Scientist: The target is an immunity MXAN-0049 domain-containing protein from Gammaproteobacteria.

Target sequence: MYFKLINDIHYESSVNIYEPEGLPVEFDLMSGFMMSADIKTPLVYTTDAAKGDEIRDFWDSSFLLMSKKFLQLVQQAGVDNLQVYPAVIKSLEDGTVWENYFGVNILGLISCAVLSKSSYDEIMPGHYAFDELAIDLSKTQETLLFRLQEHSPTILMHNDIGKHIVDNDPDGELKGWSVDDVIQ

Starting binder: DELEKLTRRLQFEAKEFISKVKSEEEFIEVADKILKVLMRVNNIKLSDEELEEIKDVMKEFYKENR

Structure prediction before any mutation:
Amino acid sequence: MYFKLINDIHYESSVNIYEPEGLPVEFDLMSGFMMSADIKTPLVYTTDAAKGDEIRDFWDSSFLLMSKKFLQLVQQAGVDNLQVYPAVIKSLEDGTVWENYFGVNILGLISCAVLSKSSYDEIMPGHYAFDELAIDLSKTQETLLFRLQEHSPTILMHNDIGKHIVDNDPDGELKGWSVDDVIQ
Amino acid sequence: DELEKLTRRLQFEAKEFISKVKSEEEFIEVADKILKVLMRVNNIKLSDEELEEIKDVMKEFYKENR
Repeated sequence: MYFKLINDIHYESSVNIYEPEGLPVEFDLMSGFMMSADIKTPLVYTTDAAKGDEIRDFWDSSFLLMSKKFLQLVQQAGVDNLQVYPAVIKSLEDGTVWENYFGVNILGLISCAVLSKSSYDEIMPGHYAFDELAIDLSKTQETLLFRLQEHSPTILMHNDIGKHIVDNDPDGELKGWSVDDVIQ
Repeated sequence: DELEKLTRRLQFEAKEFISKVKSEEEFIEVADKILKVLMRVNNIKLSDEELEEIKDVMKEFYKENR
């Protein structure tokens, strides 16, 4: 059973995270392809949050950013197809630094969408945006975490990962992540 | 700021299409389709002013990245 891994869009709507400056144009944590570029680490993200504000553990934007604890739980659940870049988040307001963050590149695009059972708009020939996504489980190869070939910003996550996170965060202290249903 | 987050997500999802479209007009049509799906999936409602602001941002985004 799979879910889409998504932002909790209603959580802490006032806090923004911005990409590091000076990254190569080809640096892309959302592509699903292994990057070979020599990138200076830690990556320095910036935020409009200040000392005492709560910073999310998960951000899926034009980048994918995870706290150490969130990333460790994902990896402990068996995910082994990640490129991981040490990162920090720095406040533009007061210079506070949140450490123990990681830029994450999920490696792998899997073609498993079932268009006949999905609700979608075709953006261009061969490119889709889904209102409701249906997948063929037989095509997932039991990969725990991957990007959808038919729409690479979509992250598919096996229920074993979500269960492992919830079981190891019973008080819900990991913020900013959610799941959405997939027809399967 | 919710508008800013949505706009940055839209720019990211539309980025691959910059090289695939033949005009700014075609790019804006692609971006509009993506935006409408993002709004429906995330249960976001925008005013006509906010929609026009996003459209202007996406026009500039195309010009800067084509």

Colleague: All structures and effects on binding here are computed predictions, not measurements.

Scientist: How does F12→Y, in the binder's first helix, look for binding?

Colleague: Unremarkable, with predicted binding about unchanged. F12 rests against the target's M30, S62 and P153. Tyrosine keeps these contacts, reaches S61 and hydrogen-bonds to the M30 backbone, without a clear benefit. The starting binder remains the working design.

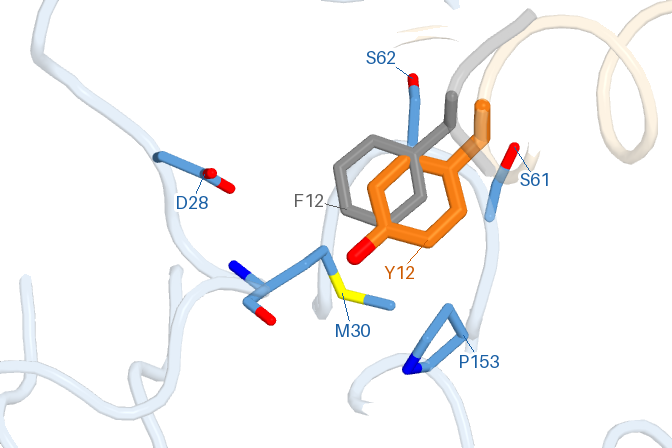
F12→Y near target M30, S61, S62 and P153, with the old side chain gray, the new one orange and target residues blue. Here and below, any dashes link polar atoms that lie close in one sampled model; some don't hold up in repeat predictions, and the text doesn't count them.

Scientist: Does the F12→D + V41→A variant lose affinity?

Colleague: No, predicted affinity is roughly preserved. Aspartate trades the ring's contacts with target M30 and P153 for hydrogen bonds to S61 and S62. In the second helix, the smaller A41 nearly loses touch with target D131, and binder R9 loses its bonds to target D60. The new polar contacts may offset these losses. Neither edit is kept.

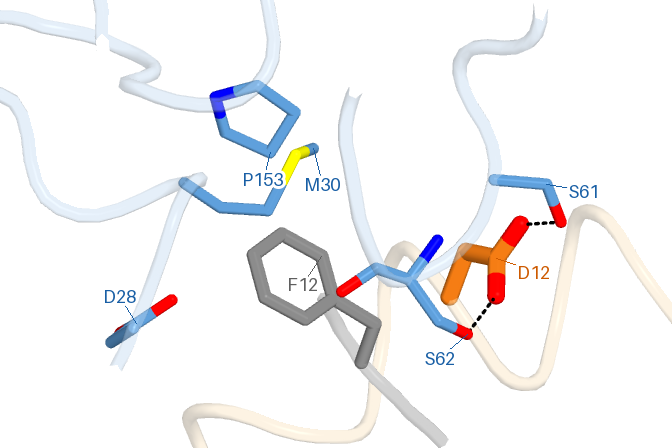
F12→D beside target M30, S61, S62 and P153.

Scientist: Is F12→Y + V37→Y worse at binding than the working design?

Colleague: No, it is predicted to be better. Y12 now hydrogen-bonds to target D28 and the M30 backbone. On the second helix, V37 touches target D121 and A129, whereas the larger tyrosine spans A129, F130 and H151. Since F12→Y alone changes little, the gain probably comes from Y37 or the pairing. Both edits enter the working design.

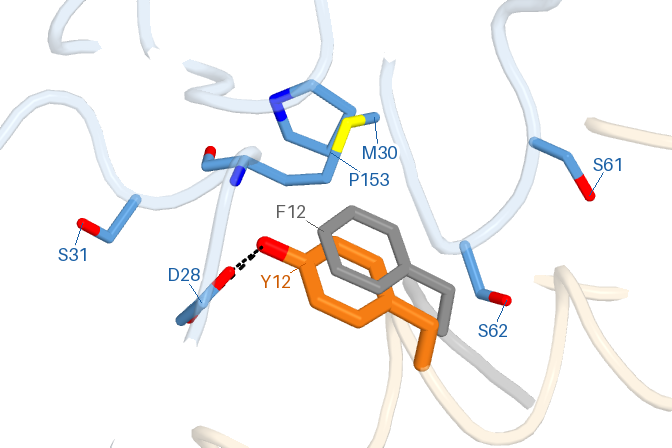
F12→Y beside target D28, M30 and S62.

Scientist: A labmate thinks R9→K + F17→E binds more poorly. Is that true?

Colleague: Yes, far more poorly in the prediction, which finds no reliable placement for the binder. Both residues are in its first helix. R9 forms a salt bridge with target D60 and hydrogen-bonds to the D60 and S61 backbone, while F17 lies against target I123, M124 and H127. Lysine offers fewer hydrogen-bonding groups, and glutamate brings charge to a largely greasy patch. Either could be responsible, and both are dropped.

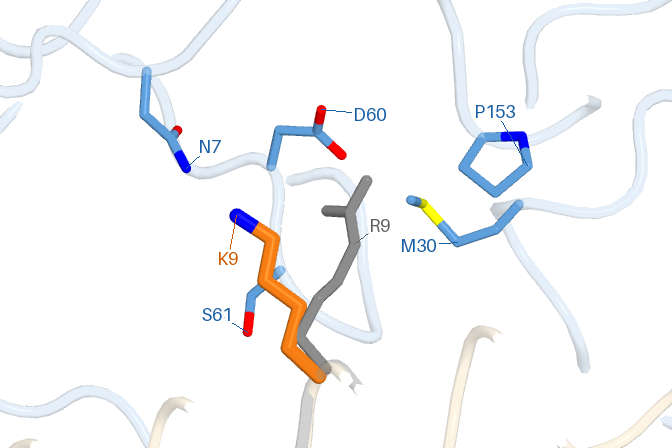
R9→K, laid onto the earlier design's pose, near target D60 and S61.

Scientist: Would R9→Q + E13→R bind less well than the working design?

Colleague: Yes, much less well, as modelled. Neutral glutamine cannot form the salt bridge to target D60 and makes no lasting contact. One turn along, R13 still touches target P153 but lacks E13's hydrogen bond to H151. Both polar losses plausibly matter, and neither edit stays.

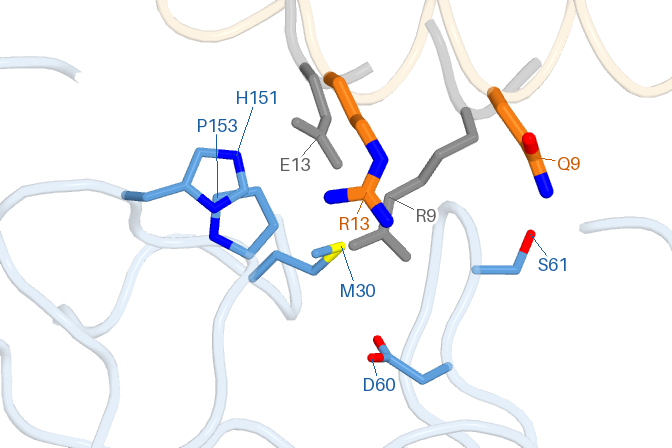
R9→Q + E13→R near target D60, S61, H151 and P153.

Scientist: How does E13→T + R40→I look?

Colleague: Very poor: predicted binding deteriorates sharply, and the binder's position becomes uncertain. Threonine may be too short to reach target H151 as E13 does, and isoleucine cannot replace the salt bridge from R40, on the second helix, to target D131. Their effects can't be separated, and the working design stands.

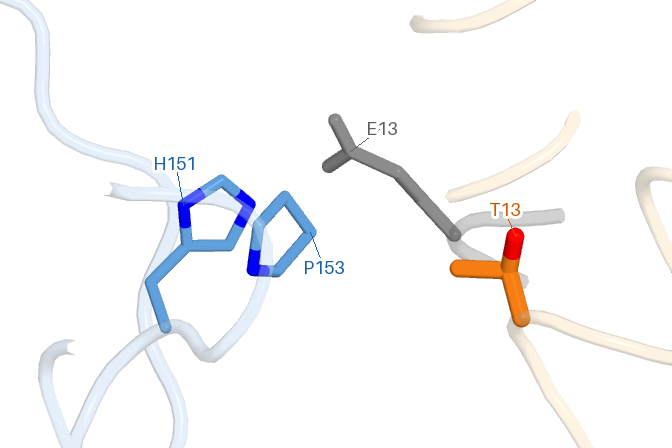
E13→T near target H151 and P153.

Scientist: Does F17→Y + Y37→V lose affinity?

Colleague: Yes, predicted affinity falls. Y17 keeps the phenylalanine's contacts with target I123, M124 and H127. V37 sits by target D121, A129 and D131 but no longer reaches F130 or H151. That makes valine the likelier cause, though the added hydroxyl at 17 could contribute. Both are set aside.

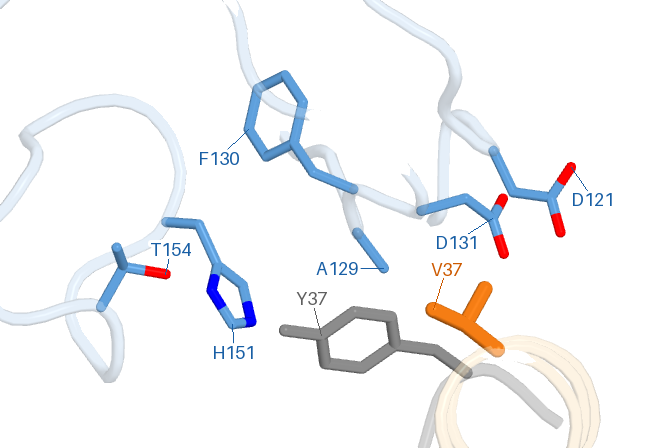
Y37→V among target D121, A129, F130, D131 and H151.

Scientist: Is R9→H + E16→T worse than the working design?

Colleague: Yes, it is computed to bind worse. Histidine, shorter and mostly neutral, only grazes target S61 and loses arginine's salt bridge to D60. Binder position 16, also in the first helix, makes only glancing contact before and after, so I suspect the loss of R9. Neither edit is kept.

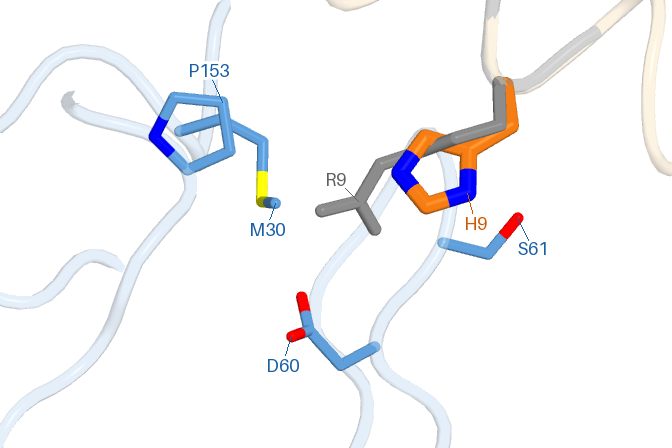
R9→H near target D60 and S61.

Scientist: My labmate expects K5→S + V30→P to bind more poorly. Do you agree?

Colleague: No, it is predicted to bind more strongly. K5, early in the first helix, touches target N16 but sits near the like-charged R56. Serine removes that possible repulsion and just brushes S61. In the second helix, P30 keeps valine's contact with target M124 but not I123. Binder K33 now meets I123, and binder E16 gains a hydrogen bond to target H127. Neither edit can take sole credit, and both join the working design.

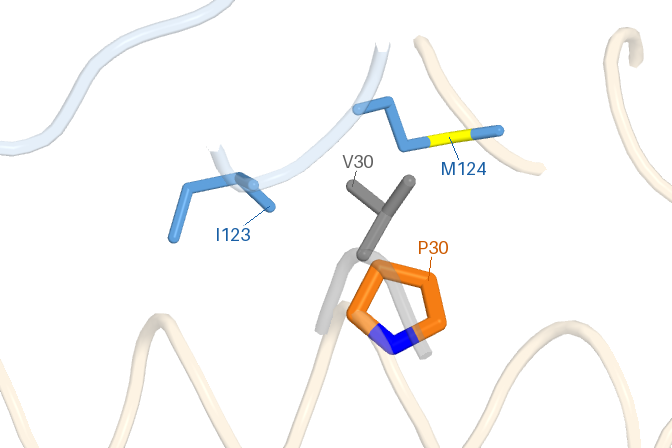
V30→P beside target I123 and M124.

Scientist: Would Y37→V on its own bind less well?

Colleague: Yes, less well, by the prediction. Valine retains target A129 but gives up F130 and H151. This isolates position 37 and suggests that the broad ring covers surface a small side chain cannot. Y37 stays.

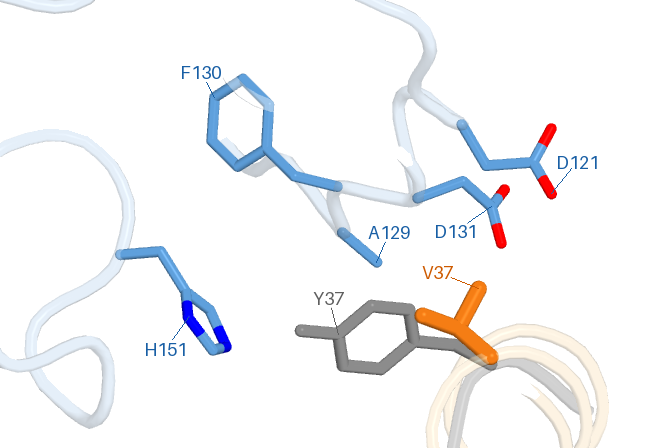
Y37→V near target A129, F130 and H151.

Scientist: How does Y37→R look for binding?

Colleague: Very poor, with a large predicted decline. Arginine touches target A129 and hydrogen-bonds to the F130 backbone, but loses the ring's packing against F130 and H151. Length and a hydrogen bond apparently cannot replace an aromatic face, so tyrosine is retained.

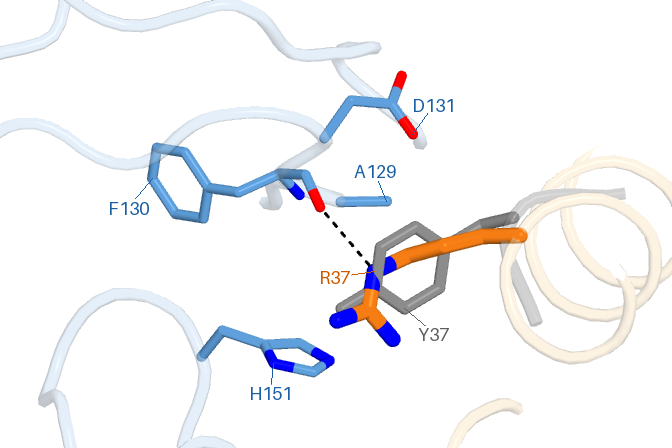
Y37→R near target A129, F130 and H151.

Scientist: Does E4→M + Y37→I lose affinity?

Colleague: Yes, predicted affinity drops steeply, and no dependable bound arrangement emerges. E4, near the binder's N-terminus, lies against target Y18, and methionine removes its charge. Isoleucine, branched like valine, may fall short of target F130 and H151, though either edit could be to blame. Both are discarded.

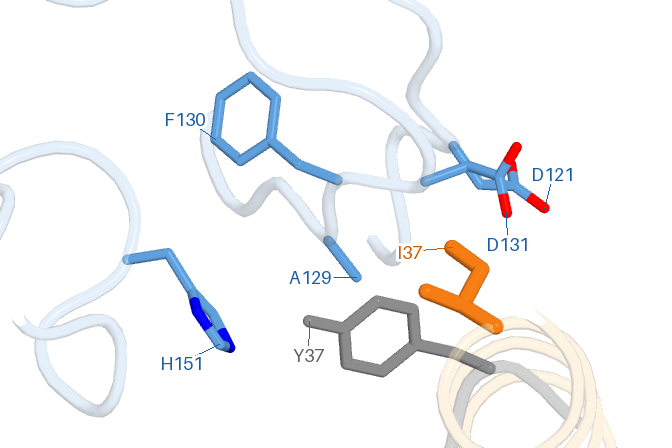
Y37→I near target A129, F130 and H151.

Scientist: Is R40→N + N42→I worse than the working design?

Colleague: Yes, modelled binding is worse. The short, neutral N40 hardly reaches target D131, so the salt bridge goes. Position 42, further along the binder's second helix, only skims target I9 with either side chain. The missing charge pair is the likelier explanation, and the working design is unchanged.

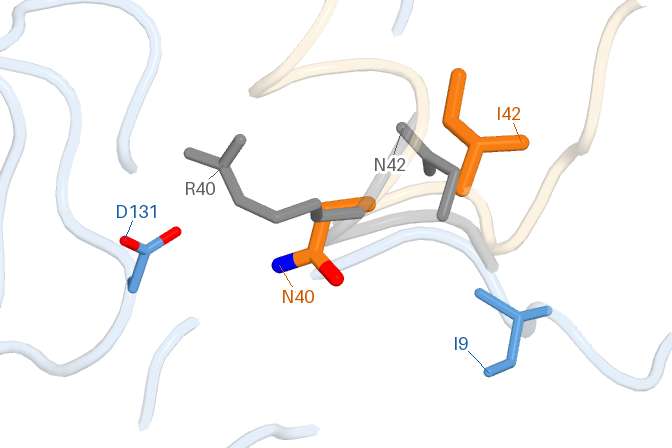
R40→N + N42→I near target D131 and I9.

Scientist: Is my labmate right that R8→P binds more poorly?

Colleague: No, the prediction has it binding more strongly. Here R8, in the first helix, only lightly contacts target E19 and S62, and proline is similarly loose against S61 and S62. Binder E4 even ends up near the like-charged target D48. The contacts don't explain the gain, especially as proline usually strains a helix. The edit is carried forward.

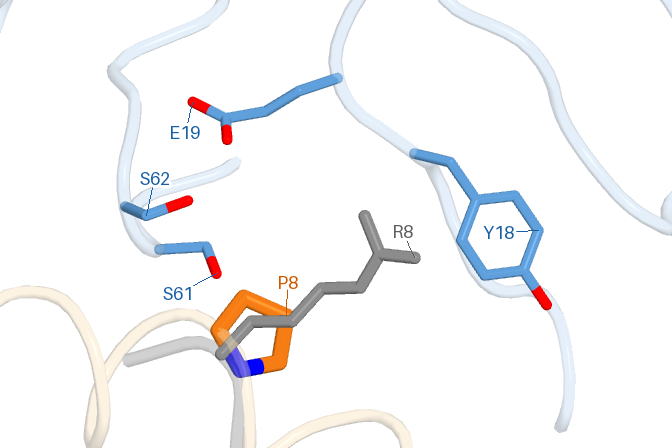
R8→P near target E19, S61 and S62.

Scientist: Would N42→Y bind less well?

Colleague: Yes, far less well, as computed. Asparagine skims target I9, while tyrosine makes only faint contact with N7 and D60. Elsewhere, binder E16 and F17 both lose target H127, so the bulky ring may shift how the binder sits. N42 stays.

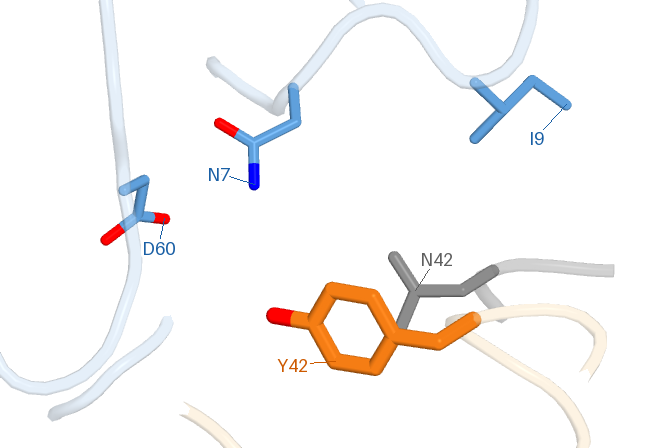
N42→Y near target N7, I9 and D60.

Scientist: Which design is best overall?

Colleague: The one carrying K5→S + R8→P + F12→Y + V30→P + V37→Y. It is predicted to bind far better than the start, with a confidently modelled interface.

Final binder: DELESLTPRLQYEAKEFISKVKSEEEFIEPADKILKYLMRVNNIKLSDEELEEIKDVMKEFYKENR

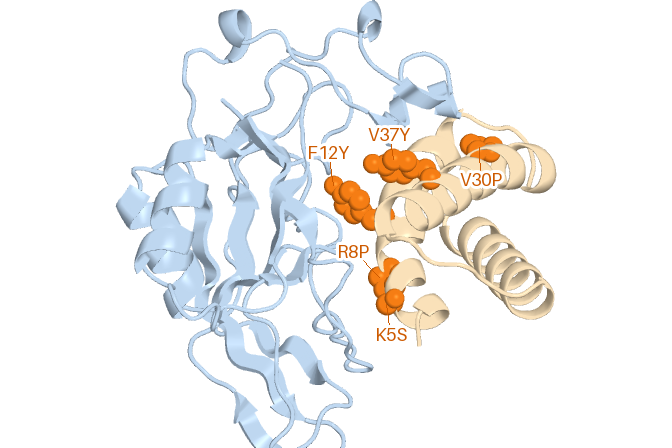
The final complex, with the target pale blue, the binder pale orange and side chains that differ from the start as orange spheres.

Scientist: What does this target want from a binder?

Colleague: The predictions favor tyrosine at binder position 37, covering target A129, F130 and H151, which is the best-isolated preference. They also favor arginines at 9 and 40, paired with target D60 and D131, and glutamate at 13 for target H151, although these were only changed alongside other edits. Binder F17, P30, K33 and I34 cover the target's hydrophobic I123 and M124 patch, while binder E16 and K20 hydrogen-bond to target H127. Position 12 seems more tolerant, with tyrosine reaching target D28 and M30.

Serine at 5 and proline at 30 are favored as a pair, and proline at 8 on its own, but neither proline is a general rule for helices. The predictions argue against valine or arginine at 37 and tyrosine at 42. Less directly, they warn against replacing R9, E13 or R40, or putting a negative charge at 17.